Target, a type II toxin-antitoxin system RelE/ParE family toxin from Streptomycetaceae: MSRYRITYSHRAETGLASLAPGVRTQVESQIARSVGNDPYGHGSAPVGKDKDLRDATIGRFVIIRYKITSNALVVTVLRAVAPW
Starting binder, a nanobody of 126 residues: QVQLQESGGGLVQAGGSLRLSCAASGNIDNIILVGWYRQAPGKERELVASIFSSGATNYADSVKGRFTISRDNAKNTVYLQMNSLKPEDTAVYYCAAVDFDLLTGFNIGESSYIYWGQGTQVTVSS

Computed backbone of the complex, before any changes:
Amino acid sequence: MSRYRITYSHRAETGLASLAPGVRTQVESQIARSVGNDPYGHGSAPVGKDKDLRDATIGRFVIIRYKITSNALVVTVLRAVAPW
Amino acid sequence: QVQLQESGGGLVQAGGSLRLSCAASGNIDNIILVGWYRQAPGKERELVASIFSSGATNYADSVKGRFTISRDNAKNTVYLQMNSLKPEDTAVYYCAAVDFDLLTGFNIGESSYIYWGQGTQVTVSS
């Protein structure tokens, strides 16, 4: 499993619900493997001054915004949108 | 609200280069995508290049390999480096931005860009 527990806000769930169920499963799995293991890592960028609020591209298809609560080892996905 | 200000346009000979700047000010933390559009006289406005807050980029086929979009987060400025310019690149270039909080639906299109600059003229002479 990933180092960080991934949780999803209502708004993020709504965004992901527009994907076909198989595609959604793939995107969620990719989030767990990439962001869940290295939430500060490559492919992400901080939002403003808050290094724990970040945007990342998942599978070159979806951009997510997430918040890191590092002392609890939790990542909360706040939003998901398609870049195209 | 967000204000976008373009600069760097001008007259240049074919084969030359220009760098456009789009400075963003105001409540910019919710901007997830900045795009450069262009519109030549008598033509429809077209997306030239875009850059996401994550750093991911996209280009129109007509400019791939010649134009590069980039971002300087410290200056809240997006750049369009235009190399090997051709007369057909002559247009008014607009900077535009998508706000995450105002975005409806999952897909992003031209109507998703709600903030627009005033435009900067690029003229490429032969």

Residues are numbered sequentially along each chain shown, so nanobody numbers follow no antibody scheme. Some labels, such as T57 and A56, exist in both chains; the text says which is meant.

The target site combines several surfaces. Helical residues R11, G15 and S18 lie near strand residues D55, A56, T57, V62, I63, R65, R79, A80 and V81, with L19, G43, A45, V47, G48, R60, A82, P83 and W84 in loops. It therefore offers greasy patches, an aromatic ring at W84, and charges of both signs. The nanobody can meet it with three loops, CDR1, CDR2 and CDR3. At the start, the model finds no placement of the binder that it can trust.

Every structure and every gain, loss or tie described here is a computed estimate, not a measurement.

Each trial is compared with the baseline, the best design so far.

### Trial 1: D101H, F106T, I108F

Three CDR3 edits enter together: D101H, F106T and I108F. The result is level with the starting design, which remains the baseline. The old side chains have no trusted contacts to compare. In the new model, H101 lies at the edge of the target's R11 and R79, T106 makes slight contact with A82 and P83, and F108 rests against I63, V81, A82, P83 and W84. F108 probably finds company because it is large and greasy, but its contacts bring no predicted gain for the trio.

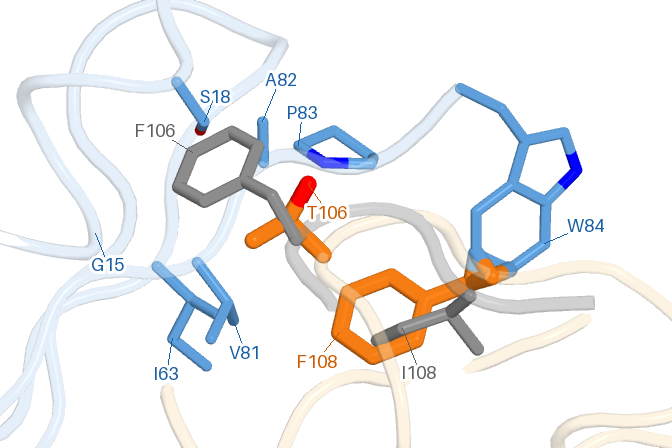
Close-up of F106T and I108F with target residues G15, S18, I63, V81, A82, P83 and W84; the old side chains are gray, the new ones orange and the target's residues blue. In every panel, a dashed line is a polar contact in that particular model; only those that persist from model to model count as bonds in the text.

### Trial 2: T57S, L103F

T57S in CDR2 is paired with L103F in CDR3. Predicted affinity is essentially unchanged, and the baseline stays. Neither the old residues nor the new ones have a reliable position against the target, so the contacts cannot say whether the smaller hydroxyl residue or the added ring matters.

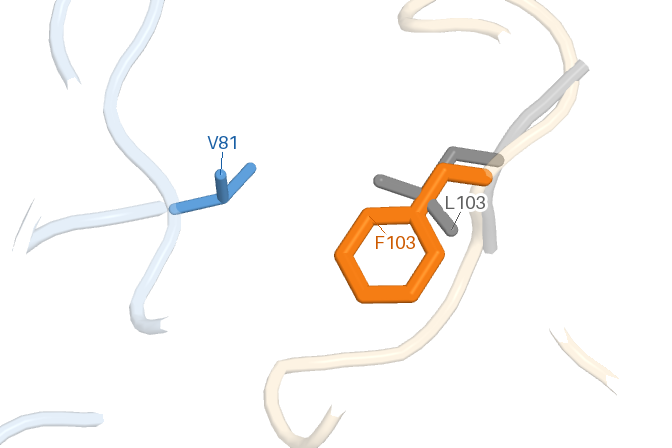
Close-up of L103F with target residue V81.

### Trial 3: D29F

The single edit D29F replaces an acidic CDR1 residue with an aromatic one. It ranks about even with the baseline, which is kept. D29 has no dependable contacts in the old model. F29 nestles against the target's V47 and L53, and its backbone hydrogen-bonds to R65. The greasy contacts suit a phenyl ring, yet they do not translate into a better prediction.

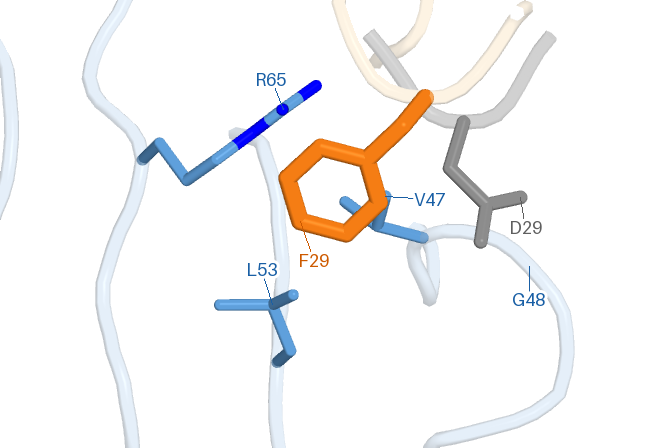
Close-up of D29F with target residues V47, G48, L53 and R65.

### Trial 4: S53P, I108T

S53P in CDR2 comes with I108T in CDR3. This pair ranks worse, so the baseline is unchanged. Neither position has a trustworthy contact before or after. S53P removes a hydroxyl and I108T trades a greasy side chain for a more polar one; either could contribute, but the model does not separate them.

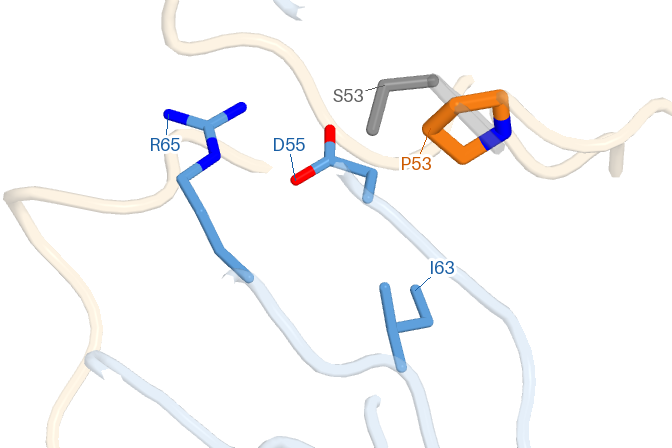
Close-up of S53P with target residues D55, I63 and R65.

### Trial 5: T57A, N107R

T57A in CDR2 is tried with N107R in CDR3. Predicted affinity increases, and both edits are carried into a new baseline. The old residues have no reliable placement. In the new model A57 has no lasting contact with the target, while R107 lies against W84 and its side chain hydrogen-bonds to that residue's backbone. Arginine's length and charge plausibly help it use W84, although the pair was not split to test this.

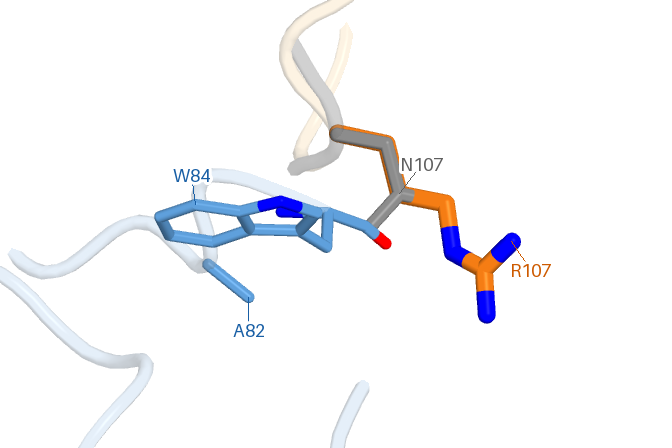
Close-up of N107R with target residues A82 and W84.

### Trial 6: S54T, F100L

S54T in CDR2 joins F100L in CDR3. The pair ranks far better and becomes the baseline. S54 already touches the target's A56 and hydrogen-bonds to T57; T54 keeps both and adds contact with D55. L100 retains everything F100 had: contact with R65, R79 and V81, and a backbone hydrogen bond to R79. Elsewhere, I108 gains A82 while S53 loses its contact with D55. Threonine's extra methyl may help, but the small contact changes do not fully account for so large a gain, and the credit is shared.

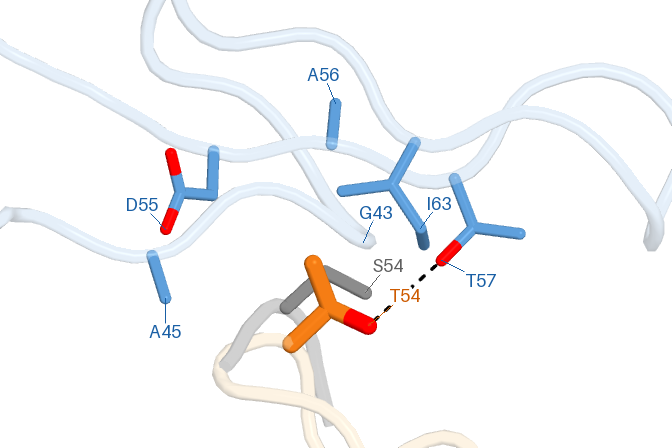
Close-up of S54T with target residues G43, A45, D55, A56, T57 and I63.

### Trial 7: N58G

N58G strips the side chain from a CDR2 position. The two designs rank about equally, and the baseline holds. N58 only grazes the target's W84, and G58 has no steady contact at all. Losing so slight a touch probably costs little.

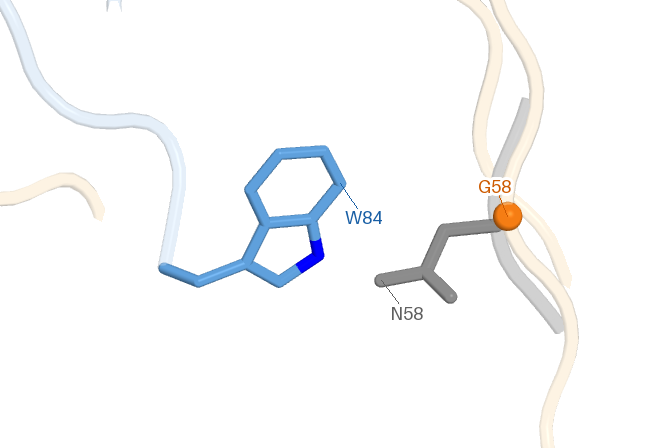
Close-up of N58G with target residue W84.

### Trial 8: G105A, F106M

Two neighboring CDR3 residues change, G105A and F106M. Predicted affinity decreases, and the edits are dropped. G105 has a slight contact with V81 that A105 lacks. F106 lies among G15, S18, L19, A80, V81 and A82 and shares a backbone-to-backbone hydrogen bond with A82. M106 touches only T14 and S18, and I108 also loses A82. Methionine appears to be a poor stand-in for the broad aromatic ring, though G105A may share the blame.

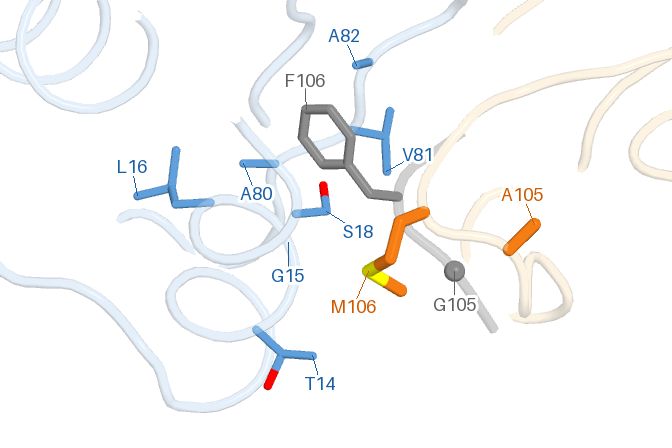
Close-up of G105A and F106M with target residues T14, G15, L16, S18, A80, V81 and A82.

### Trial 9: S53Y

S53Y puts a large aromatic residue in CDR2. It ranks far worse, leaving the baseline as it was. S53 hydrogen-bonds to the target's D55; with Y53, the model no longer has a trusted placement for this residue. The likeliest problem is size: tyrosine keeps a hydroxyl but adds a bulky ring where serine is small.

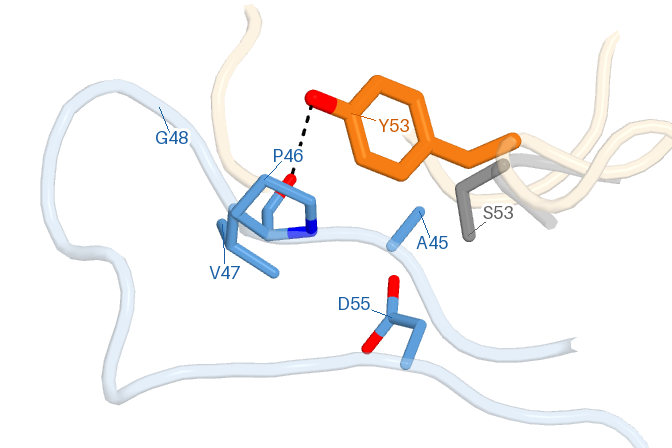
Close-up of S53Y with target residues A45, P46, V47, G48 and D55.

### Trial 10: A56L

A56L enlarges a greasy CDR2 side chain. Predicted affinity is higher, and L56 joins the baseline. A56 brushes only the target's T57, whereas L56 lightly reaches T57, R60 and I63. The binder's T54 also gains contact with I63. Leucine's greater greasy reach probably helps here, even though each new contact is slight.

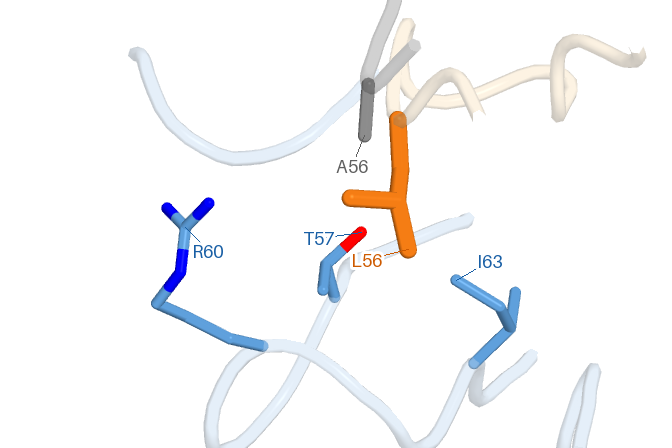
Close-up of A56L with target residues T57, R60 and I63.

### Trial 11: R107P

R107P swaps a long, charged CDR3 residue for a compact one. The change ranks worse, and R107 stays in the baseline. Both residues lie against W84, so that contact cannot explain the drop. The new model gains salt bridges from D101 to R11 and R79, and a backbone-to-backbone hydrogen bond between I108 and P83. It loses T54's contact with I63 and the L103 backbone hydrogen bonds to R11 and R79. The loss of arginine's charge and reach may matter, but the mixed contacts leave the cause open.

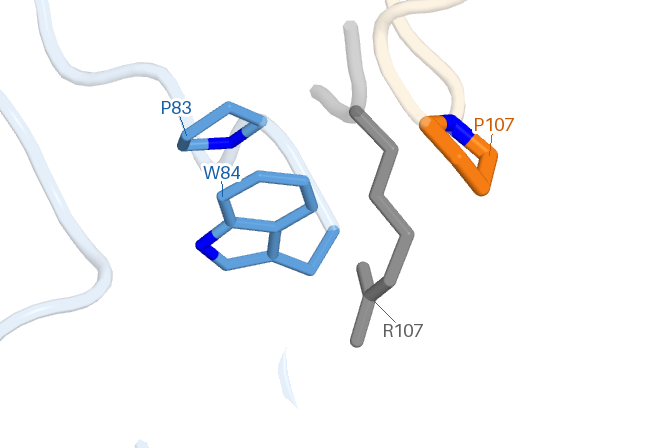
Close-up of R107P with target residues P83 and W84, the old binder laid onto the new pose.

### Trial 12: S53T

S53T adds one methyl group to the CDR2 residue facing D55. It ranks better and is carried forward. Serine and threonine both hydrogen-bond to D55, so the polar contact survives, and I32 in CDR1 now touches D55 as well. A modest increase in size seems tolerable here as long as the hydroxyl remains.

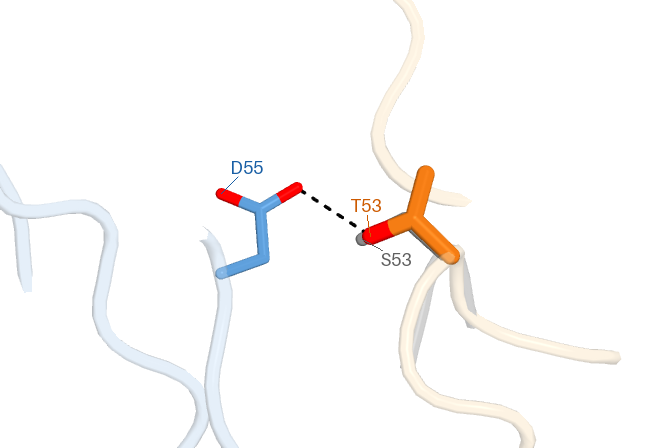
Close-up of S53T with target residue D55.

### Trial 13: L100Q

L100Q replaces a greasy CDR3 side chain with a polar one. Predicted affinity is much lower, and the baseline keeps L100. Leucine rests against R65, R79 and V81; glutamine keeps only R65, although the backbone hydrogen bond to R79 persists. D101 gains a salt bridge with R11, but I32 loses D55, T54 loses I63 and I108 loses A82. The polar side chain probably suits the V81 surface badly.

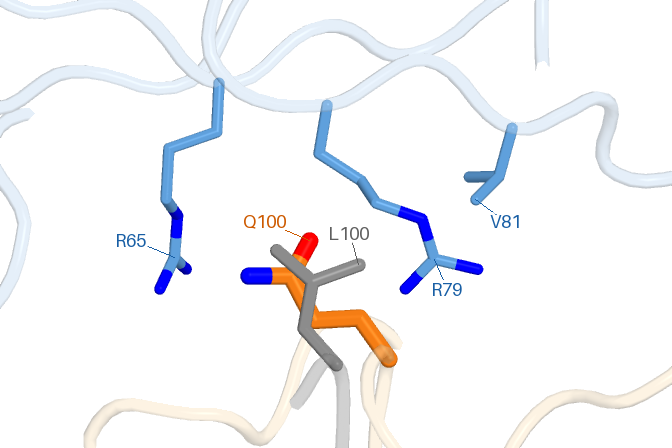
Close-up of L100Q with target residues R65, R79 and V81.

### Trial 14: F52E

F52E places a negative charge in CDR2. The design ranks worse, and F52 remains in the baseline. F52 sits against the target's I63 and P83. E52 stays by I63 and gains contact and a hydrogen bond with T57, but gives up P83. Around it, N30, L33 and L56 pick up contacts while I32 and T54 lose some. Placing a charge against greasy residues is a plausible cost that the new hydrogen bond does not repay.

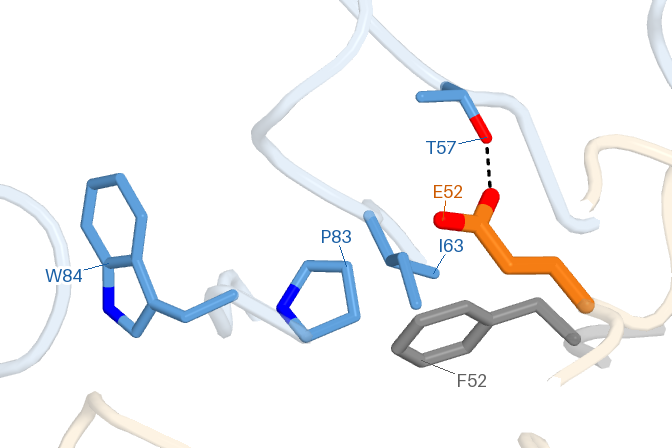
Close-up of F52E with target residues T57, I63, P83 and W84.

### Trial 15: F52L, A57V, N58M

Three CDR2 edits arrive together: F52L, A57V and N58M. The set ranks better, and all three enter the baseline. L52 keeps I63 and P83 and adds W84. V57 gains a slight touch on W84, where A57 had nothing steady, and M58 stays against W84 as N58 did. L56 now meets T57 and R60, and R107 meets A82, while I32 loses D55 and I63, and I108 loses A82. More greasy surface around W84 is a reasonable explanation, but no single edit can claim the gain.

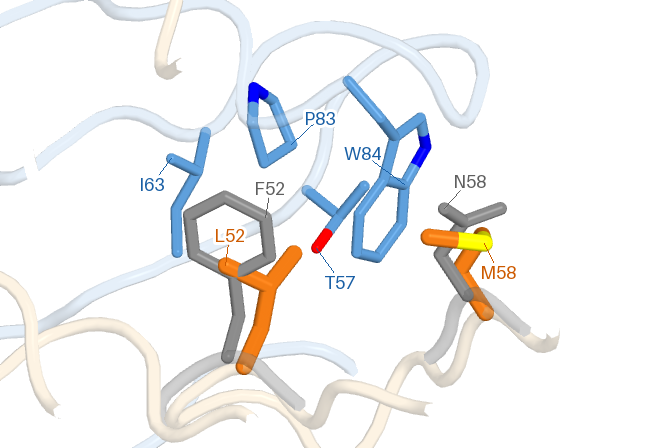
Close-up of F52L and N58M with target residues T57, I63, P83 and W84.

### Trial 16: T54A

T54A removes the hydroxyl and a methyl from a central CDR2 residue. It ranks far worse, so T54 is retained. Threonine touches the target's D55, A56 and I63 and hydrogen-bonds to T57; alanine keeps only A56. L56 also loses T57, the D101 backbone loses its hydrogen bond to R11, and R107 loses A82, while N30 gains a hydrogen bond to R65. Losing both polar and greasy contact at one position likely explains much of the damage.

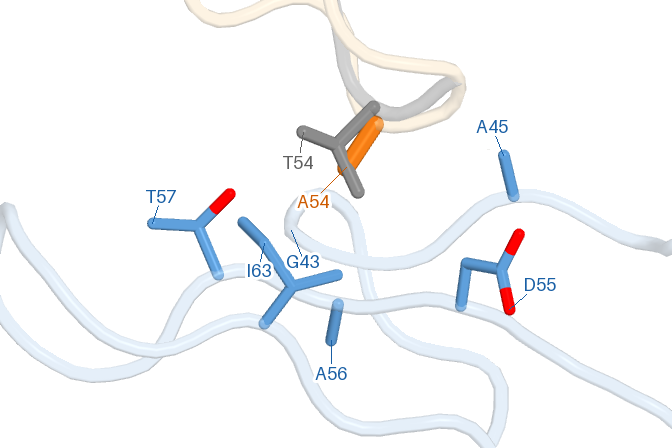
Close-up of T54A with target residues G43, A45, D55, A56, T57 and I63.

### Trial 17: S50H

S50H brings a larger, ring-bearing side chain to CDR2. It ranks worse, and the baseline stands. S50 just reaches W84, while H50 settles against both P83 and W84. Those added contacts do not explain the decline; the bulkier side chain may carry a cost that they do not show.

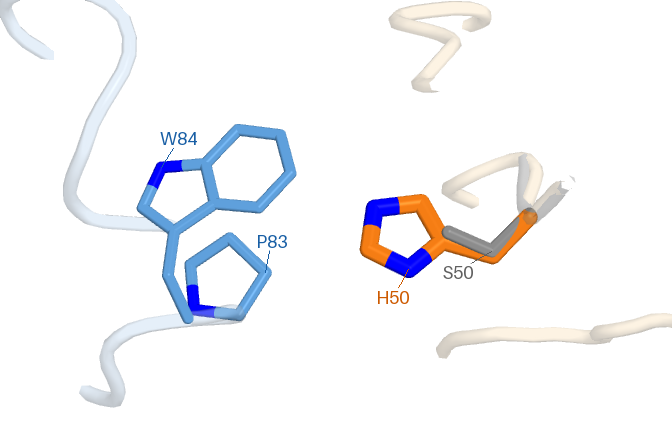
Close-up of S50H with target residues P83 and W84.

### The final design

The overall best is the baseline set in trial 15. It ranks far better than the starting design, and its modelled interface is now confident.

Final binder: QVQLQESGGGLVQAGGSLRLSCAASGNIDNIILVGWYRQAPGKERELVASILTTGLVMYADSVKGRFTISRDNAKNTVYLQMNSLKPEDTAVYYCAAVDLDLLTGFRIGESSYIYWGQGTQVTVSS

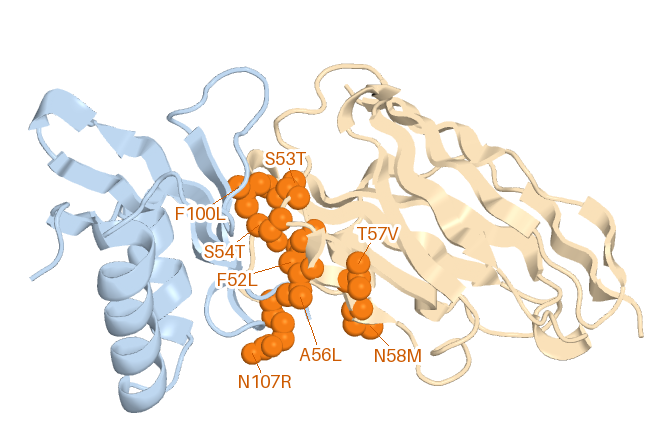
The whole final complex, with the target in pale blue, the binder in pale orange and the side chains that differ from the start shown as orange spheres.

### What this target wants from a binder

The predictions favor a CDR2 that pairs small hydroxyl residues with greasy neighbors. At 54, threonine is the clearest need: it touches D55, A56 and I63 and hydrogen-bonds to T57, and alanine is far worse. At 53, a small hydroxyl residue facing D55 does best. Threonine ranks above serine, tyrosine is far worse, and proline did poorly in a pair that leaves its own effect uncertain.

Around these, greasy side chains suit I63, P83 and W84. Leucine at 56 earns its place alone. Leucine at 52 and methionine at 58 sit well in the final model, but they arrived together with valine at 57, so their separate value is unknown. Glutamate at 52 is disfavored, as is histidine at 50, despite its contacts with W84.

In CDR3, position 100 wants a greasy side chain against R65, R79 and V81; glutamine there is far worse. Leucine replaced phenylalanine only alongside S54T, so a preference between those two is unproven. Phenylalanine at 106 fills the surface from G15 to A82, and the trial that put methionine there did worse, with G105A as a possible contributor. Arginine at 107 reaches A82 and the W84 backbone, and proline is a poor substitute.

CDR1 gives less guidance: D29 contacts V47 and R65 in the final model, yet phenylalanine there ranked level in the early, poorly placed design. The broad advice is to keep the hydroxyls beside D55 and T57, keep greasy surface along I63, V81, P83 and W84, and avoid putting polar or charged side chains in those greasy places. Added contact alone is not a reliable guide to a better prediction.